# Stepwise mutation of an antibody Fv against a bacterial toxin

The target is a bacterial toxin, or possibly one domain of it. The binding site combines helices, strands and loops, and mixes many lysines and arginines with aromatic and aliphatic side chains.

Target sequence: MKYKFDYPEEKNLIIKATRGVGFEEIIEAIESGKVLDDIDHFNKRRYPNQRILIVSIKNKVYAVPYVIDKVRKVRFLKTIYPNRNLKKKYLKI

Starting Fv: VH: EVKLVESGGGLVKPGGSLKLSCAASGFIFSYYWMSWVRQSPEKRLEWVAEVLELPDDKYYPDTVTGRFTISRDNAKNILYLEMSSLRSEDTAMYYCTRVLETDDSIGGFDYWGQGTLVTVSA VL: DILLTQSPASLSASVGETVTITCRASENIYDELAWYQQKQGKSPQLLVYNADDLEEGVPSRFSGSGSDTQFSLKINTLQPEDFGTYYCQHYEPFSYTFGGGTKLEIK

Predicted complex (target, then binder):
């Protein structure tokens, strides 16, 4: 892919503790083709530079907001949260 | 037991500024997304700010864009709302809220403080 | 951008009756809907999330139902402590909207 991933290490520790998933697992899933979609942020007017990766891990679907940092040439992952309705939409259940 | 206590409300003139605080206890504060929700004199509820686990991840509706700033101090377990360029339509009870998370969803507000009243009047 | 329309705006009912309050969404919101109760002079309290999941500590006489665009909150065997205003709320990070409320008065 064009840009590498980066993420805040302190948030990674919190997300692992609260959600049982980390940015490393998300990146591995993305690189192994488990991206279901890459969409605009729901409030595109307010957050035009923020996008959302839809990622499947096992039987869960996660939304992963990120920004493109053109200066550092990275995709900066902001958080990971579960979304049961994205699961229904993309996995048809 | 989860407890959220707001303070800092009061009477302010249009164009003025005010900073609200919310003291949190009974849970690991840094694990939760936190929001501010206000209720107008007409009893309408409106979400006005959210901050994720870390202070830099902030979100607002268009109605308060550029005038309100949410922040959090995870060391002190305090949520803040800085309000500037206040208008009469910002008159409301301001509630500190915690965002509900389950294993497959996030959203809704499972705990609310008692609120702090902000009145913007000439 | 999502509009929630609650019906009715107010209603009166007697203790022991069963009431149903509705919330209609302007778009498909799947099950991303919560219900709140606000008693006079108090802050709102969560009753239902994910459309039909009852929050811990909420009496079983409350139930939520619906999906997509049409949602209901049902209160069986109405009690004196149930009067107040009920709000539905759509949640999608990072966008939250509330219905206009339904005021329930006990006769």
């Amino acid at each position: 892919m064009k840009y590498k991933f980066d993420y805040p290490e302190e948030k990674n520790l919190i997300i692992k503790a609260t959600r049982g998933v980390g940015f490393e697992e998300i990146i591995e899933a993305i690189e192994s083709g488990k991206v279901l979609d890459d969409i605009d942020h729901f409030n595109k007017r307010r957050y035009p530079n923020q996008r959302i990766l839809i990622v499947s891990i096992k039987n869960k679907v996660y939304a992963v907001p990120y920004v493109i940092d053109k200066v550092r040439k990275v995709r900066f992952l902001k958080t990971i949260y579960p979304n049961r309705n994205l699961k229904k939409k993309y996995l048809k259940i | 037991e989860v407890k959220l206590v707001e303070s800092g409300g009061g009477l302010v003139k249009p164009g003025g500024s005010l900073k609200l605080s919310c003291a949190a206890s009974g849970f690991i504060f840094s694990y939760y997304w936190m929001s501010w929700v206000r209720q107008s004199p007409e009893k309408r509820l409106e979400w006005v700010a959210e901050v994720l686990e870390l202070p830099d991840d902030k979100y607002y509706p268009d109605t308060v864009t550029g005038r309100f700033t949410i922040s959090r101090d995870n060391a002190k377990n305090i949520l803040y709302l800085e309000m500037s360029s206040l208008r009469s339509e910002d008159t409301a009870m301001y509630y500190c809220t915690r965002v509900l998370e389950t294993d497959d969803s996030i959203g809704g507000f499972d705990y609310w403080g008692q609120g702090t009243l902000v009145t913007v009047s000439a | 951008d999502i509009l929630l329309t609650q019906s009715p705006a107010s209603l009166s009912a007697s203790v022991g009756e069963t009431v149903t309050i509705t919330c209609r969404a302007s778009e498909n919101i799947y099950d991303e809907l919560a219900w709140y109760q606000q008693k006079q002079g108090k802050s709102p309290q969560l009753l239902v999330y994910n459309a039909d999941d009852l929050e811990e500590g909420v009496p079983s006489r409350f139930s939520g139902s619906g999906s997509d665009t049409q949602f209901s909150l049902k209160i069986n065997t109405l009690q004196p402590e149930d009067f107040g205003t009920y709000y539905c709320q759509h949640y999608e990070p990072f966008s939250y909207t509330f219905g206009g409320g339904t005021k329930l008065e006990i006769k």

Numbering is sequential along each chain and follows no antibody scheme. Binder residues are marked VH or VL; unmarked residues belong to the target. All structures and binding outcomes are in silico predictions, not measurements. Each step is compared with the working design, the best so far.

## Step 1

VH p.Asp104Met replaces a CDR-H3 aspartate that holds Arg84 through a salt bridge, packing and a backbone hydrogen bond. In this variant, predicted recognition of the target is poorer. Methionine keeps the packing and backbone bond and adds a backbone bond to Asn83, so the lost charge pairing is the likely cost. The mutation is dropped.

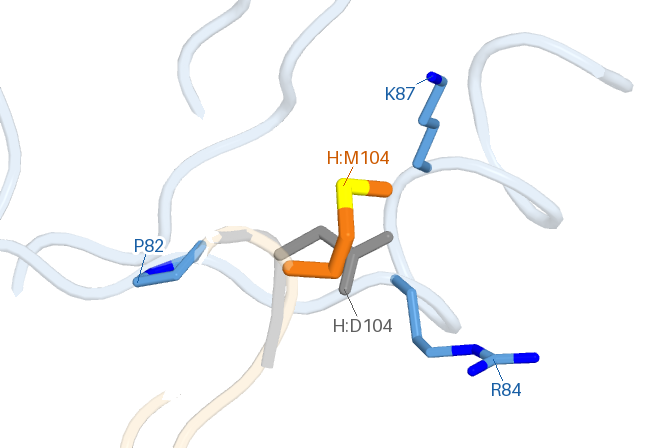
VH p.Asp104Met (old side chain gray, new orange) is shown with target Pro82, Arg84 and Lys87 (blue). The close-ups each come from a single predicted structure, whose polar contacts are dashed; the text goes by what most predictions agree on, which may be fewer bonds.

## Step 2

VL p.Ser95Thr alters a CDR-L3 serine with no persistent target contact. Following this mutation, the modelled complex shows essentially unchanged binding. Threonine also forms no lasting contact, and serine stays.

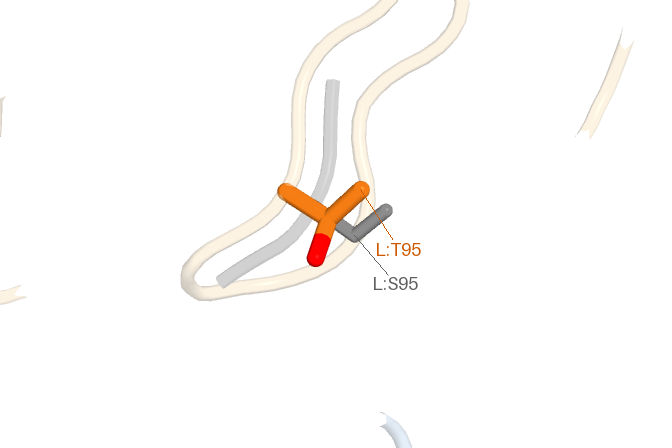
VL p.Ser95Thr is shown, with no target residue near enough to draw.

## Step 3

VH p.Ser30Tyr/p.Trp33Leu accompanies VL p.Asp31Gln. VH Ser30 grazes Ile14, VH Trp33 rests against Tyr81, and VL Asp31 pairs with Arg84 and Lys88 while hydrogen-bonding to Asn85.

With these mutations in place, the target is predicted to be engaged less well. The tyrosine meets Ile14, but the leucine leaves Tyr81, and the glutamine offers only hydrogen bonds, to Asn85 and Lys88. Lost aromatic packing and lost salt bridges could both contribute. The set is discarded.

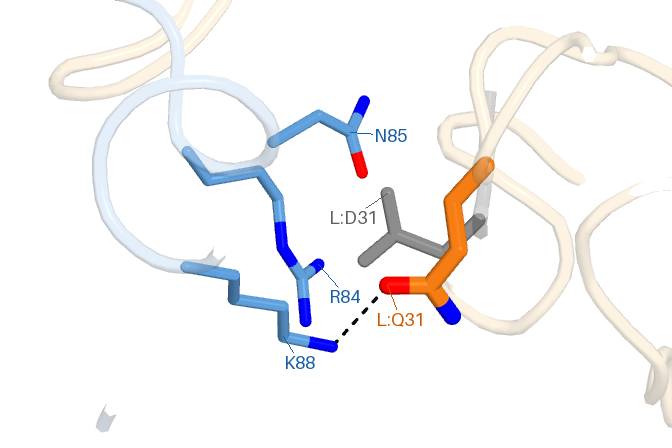
VL p.Asp31Gln is shown with Arg84, Asn85 and Lys88.

## Step 4

VH p.Pro55Asn/p.Glu101Met/p.Ser105Lys changes a proline with no stable contact, a glutamate salt-bridged to Arg19, and a serine that brushes Pro82 and Arg84.

Predicted affinity turns out higher, and all three are carried forward. The new residues contribute little contact: only the lysine skims Pro82. Elsewhere, VH Asp56 replaces VH Glu53 as a partner of Lys11, VH Asp57 settles against Lys78, and VL Asp31 releases Lys88. An adjustment of CDR-H2 may be responsible, but no single mutation can be credited.

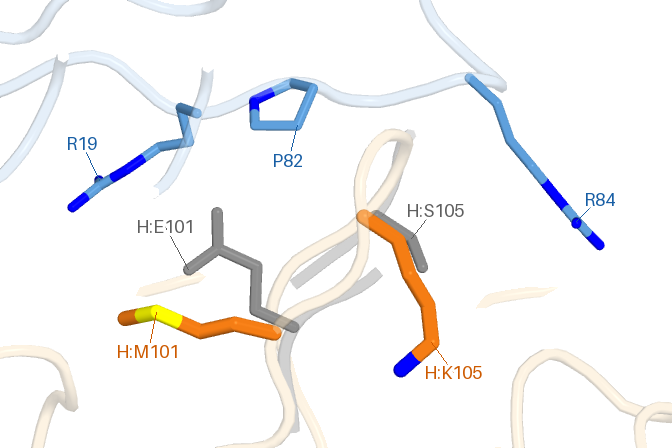
VH p.Glu101Met/p.Ser105Lys is shown with Arg19, Pro82 and Arg84.

## Step 5

VH p.Glu53Arg reverses the charge of a CDR-H2 residue that lies against Ile14 and forms a salt bridge with Arg19. The mutation is predicted to be strongly detrimental to binding and is rejected. The variant cannot be placed reliably on the target; plausibly, an attraction to Arg19 has become a repulsion.

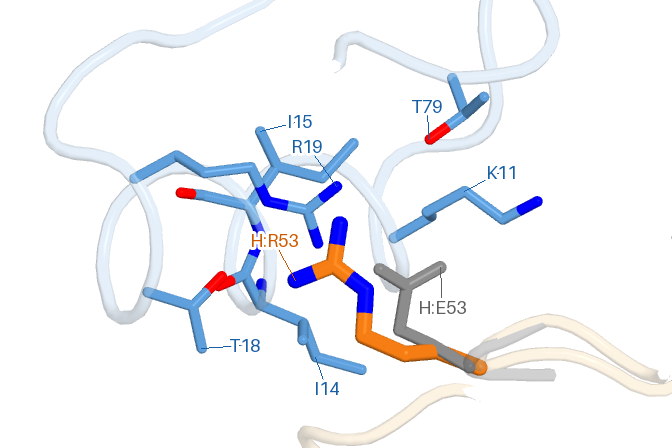
VH p.Glu53Arg is laid onto the earlier design's pose, with Lys11, Ile14, Arg19 and Thr79.

## Step 6

VH p.Glu53Thr/p.Asp103Leu/p.Lys105Gly replaces the same glutamate, an aspartate with a backbone hydrogen bond to Lys60, and the lysine skimming Pro82.

Our calculations indicate that this set strongly disfavors complex formation. Threonine retains Ile14 but not the Arg19 salt bridge, the Lys60 bond disappears, and VH Ile106 leaves Tyr81. A new backbone bond from VH Thr102 to Arg19 apparently cannot compensate. The individual effects are unresolved, and none of the mutations is kept.

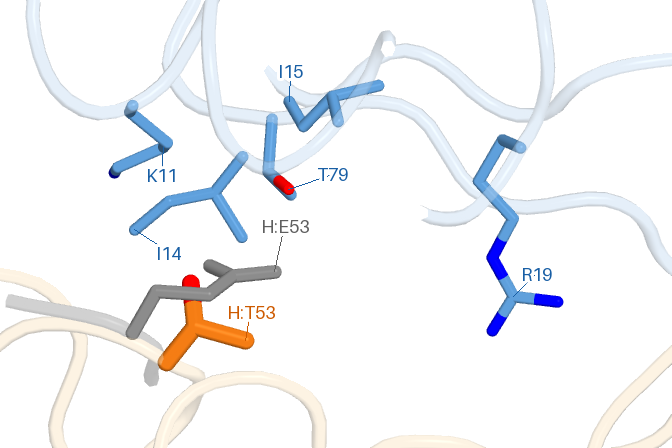
VH p.Glu53Thr is shown with Lys11, Ile14, Arg19 and Thr79.

## Step 7

VH p.Tyr31Thr/p.Glu53Met is combined with VL p.Asn50Glu. VH Tyr31 covers Ala17 and Thr18, VH Glu53 contacts Ile14 and Arg19, and VL Asn50 adjoins Arg84.

In this variant, predicted recognition is much poorer, and the set is dropped. No dependable binding arrangement emerges, so new contacts cannot be assigned. Loss of the VH glutamate is a plausible contributor, though not isolated here.

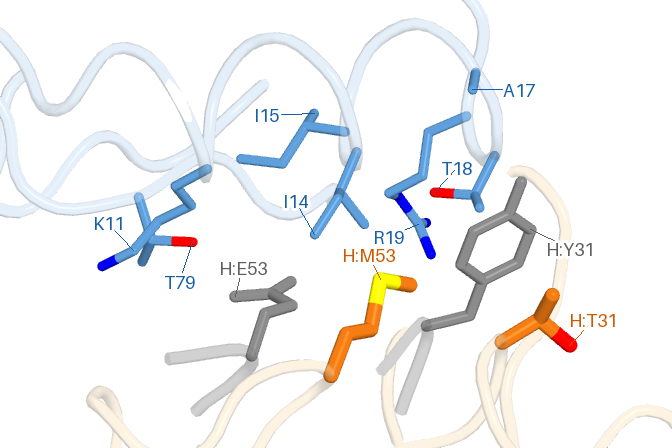
VH p.Tyr31Thr/p.Glu53Met is shown with Ile14, Ala17, Thr18 and Arg19.

## Step 8

VH p.Ile28Thr changes a CDR-H1 residue with no regular target contact. Following the mutation, the complex shows about the same computed binding. Threonine likewise stays out of the interface, which probably explains the tolerance. Isoleucine is retained.

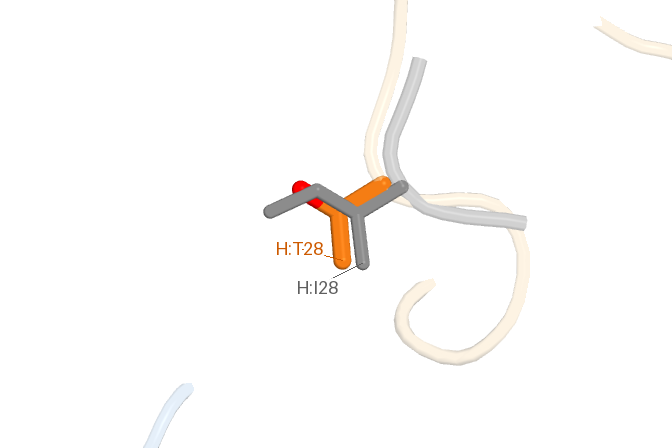
VH p.Ile28Thr is shown, with no target residue within drawing range.

## Step 9

VH p.Glu53Ile puts a branched hydrophobic residue in place of the glutamate contacting Ile14 and Arg19. With isoleucine in place, modelled engagement is worse than for the working design. It sits against Lys11 and Ile14 but cannot pair with Arg19, suggesting that charge matters here. It is not adopted.

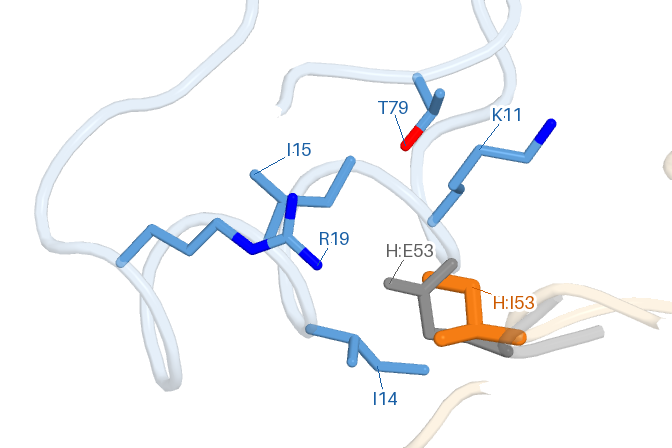
VH p.Glu53Ile is shown with Lys11, Ile14, Ile15 and Arg19.

## Step 10

VH p.Glu53Leu replaces that glutamate, the partner of Ile14 and Arg19, with an isomer of isoleucine. Predicted affinity turns out far lower, and glutamate remains. Leucine reaches Lys11, Ile14 and Ile15, yet this wider packing seems no substitute for the salt bridge. The contacts do not explain why it fares worse than isoleucine.

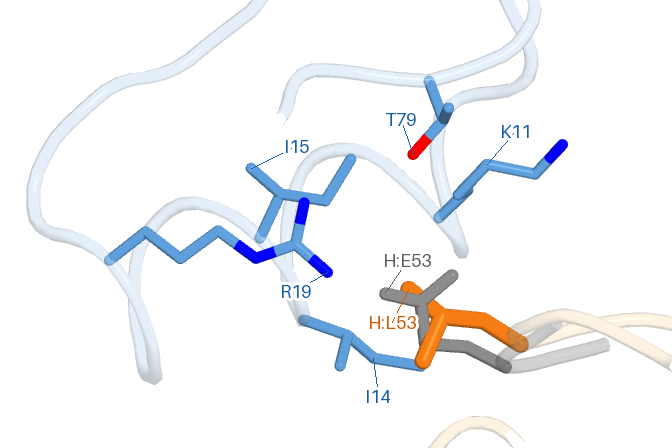
VH p.Glu53Leu is shown with Lys11, Ile14, Ile15 and Arg19.

## Step 11

VH p.Leu52Ser/p.Tyr59Glu accompanies VL p.Tyr30Ser. VH Leu52 touches Thr79, VH Tyr59 lies against Tyr47 and Gln50 and hydrogen-bonds to the latter, and VL Tyr30 leans on Asn85.

The combination is predicted to be detrimental and is set aside. The VH and VL serines hydrogen-bond to Lys11 and Asn85, respectively, and the glutamate bonds to Arg46 and Tyr47. However, the original packing is gone, and VH Trp33 loses Tyr81. The new polar links probably fail to repay the lost surface contact.

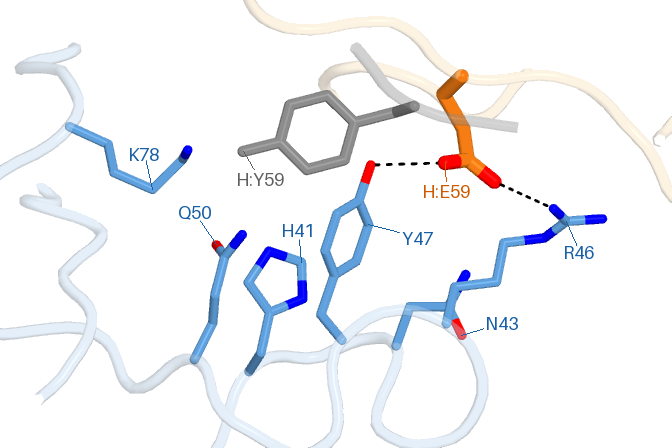
VH p.Tyr59Glu is shown with His41, Arg46, Tyr47 and Gln50.

## Step 12

VL p.Asp31Tyr replaces the CDR-L1 aspartate that pairs with Arg84 and hydrogen-bonds to Asn85. Our calculations indicate that it disfavors complex formation. Tyrosine lies against Arg84 and Lys88 but keeps neither polar link, implying that a carboxylate suits this basic patch better than a ring. Aspartate is kept.

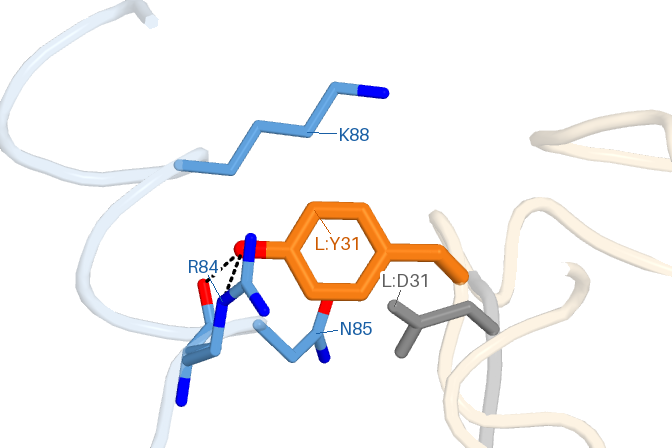
VL p.Asp31Tyr is shown with Arg84, Asn85 and Lys88.

## Step 13

VH p.Asp56Asn neutralizes a CDR-H2 aspartate salt-bridged to Lys11. In this variant, computed recognition is poorer. Asparagine only grazes Lys78, although VH Glu53 regains Lys11. Because the amide is nearly the same size as the acid, the missing charge is the likely cause. The mutation is rejected.

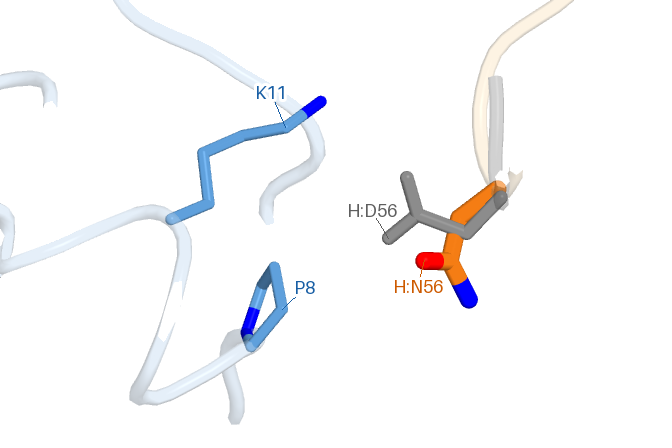
VH p.Asp56Asn is shown with Pro8 and Lys11.

## Step 14

VH p.Tyr31Asp/p.Asp104Glu is combined with VL p.Asp31Gly. The tyrosine covers Ala17 and Thr18, and both original aspartates pair with Arg84.

Following these mutations, the modelled complex shows impaired binding, and they are discarded. VH Asp31 contacts Thr18 alone, VL Gly31 makes only a backbone bond to Asn85, and VH Glu104 merely brushes Arg84 despite retaining the charge. Loss of the Arg84 salt bridges may contribute, as may VH Asp62 parting from Arg46.

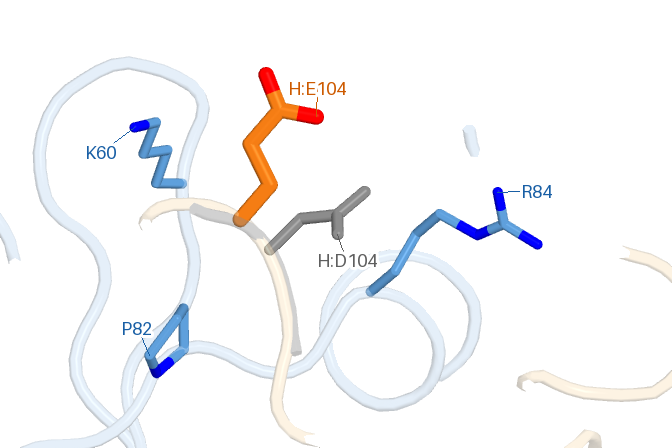
VH p.Asp104Glu is shown with Lys60, Pro82 and Arg84.

## Step 15

VH p.Asp57Ser replaces a CDR-H2 aspartate salt-bridged to Lys11 and Lys78. With serine in place, the target is predicted to be engaged better, and the mutation joins the working design. Serine hydrogen-bonds to Lys11, while VH Glu53 gains Ile15 and a hydrogen bond to Thr79, which VH Trp33 now also touches. A smaller, neutral residue may let this acidic loop seat more closely.

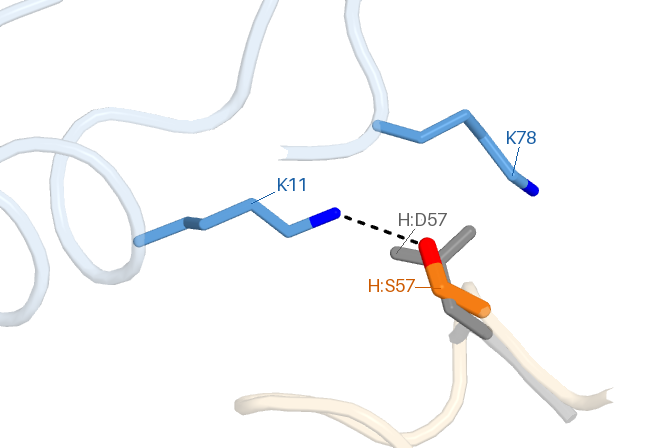
VH p.Asp57Ser is shown with Lys11 and Lys78.

## Step 16

VH p.Lys58Thr changes a CDR-H2 lysine in marginal contact with Tyr47. Predicted affinity turns out higher, and threonine is kept. Its own contact is equally marginal, but VH Ser57 now rests on Lys78 and VH Asp104 adds a backbone bond to Asn83. The benefit seems indirect, perhaps from removing a positive charge near a basic surface.

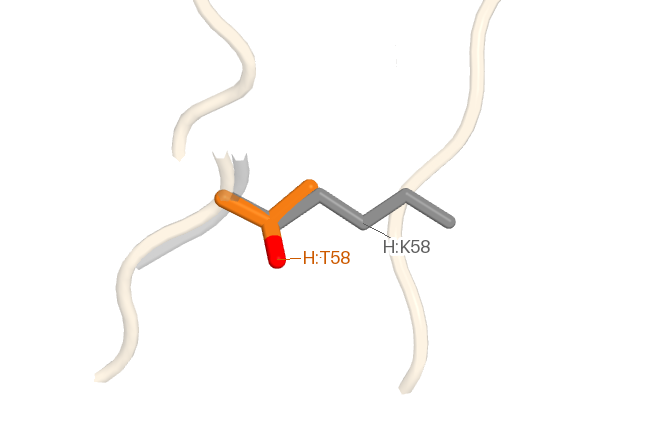
VH p.Lys58Thr is shown, with no target residue close enough to include.

## Final design and target preferences

The best design carries VH p.Pro55Asn/p.Asp57Ser/p.Lys58Thr/p.Glu101Met/p.Ser105Lys, with VL unchanged. It is predicted to bind far better than the starting Fv, through a confidently modelled interface.

Final Fv: VH: EVKLVESGGGLVKPGGSLKLSCAASGFIFSYYWMSWVRQSPEKRLEWVAEVLELNDSTYYPDTVTGRFTISRDNAKNILYLEMSSLRSEDTAMYYCTRVLMTDDKIGGFDYWGQGTLVTVSA VL: DILLTQSPASLSASVGETVTITCRASENIYDELAWYQQKQGKSPQLLVYNADDLEEGVPSRFSGSGSDTQFSLKINTLQPEDFGTYYCQHYEPFSYTFGGGTKLEIK

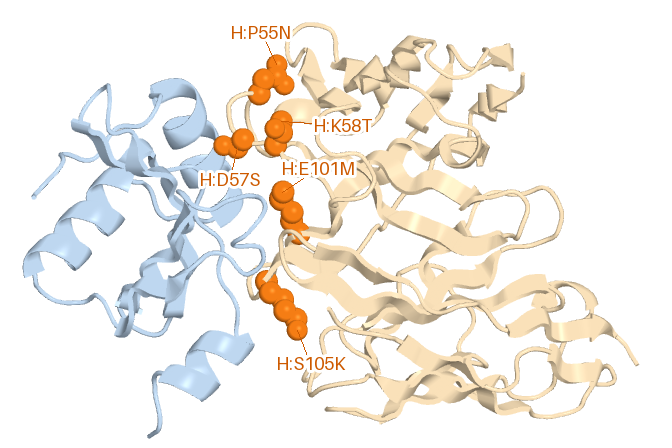
The final complex is shown with the target pale blue, the binder pale orange and the mutated side chains as orange spheres.

The predictions favor precisely placed carboxylates: VH Glu53 facing Arg19, VH Asp56 facing Lys11, and VH Asp104 and VL Asp31 facing Arg84. Every variant replacing one of these has poorer predicted binding, most severely at VH position 53. Acidity is not favored everywhere, since small, neutral, polar residues are preferred at VH positions 57 and 58, and VH Glu101 can be given up in combination with other changes.

Large side chains supply the surrounding packing: VH Tyr31 on Ala17 and Thr18, VH Trp33 on Tyr81, VH Leu52 on Thr79, VH Tyr59 on Tyr47 and Gln50, and VL Tyr30 on Asn85. The predictions support keeping them, although each was replaced only alongside other mutations. They argue most clearly against a positive charge opposite Arg19 and against trading the key salt bridges for hydrophobic contact.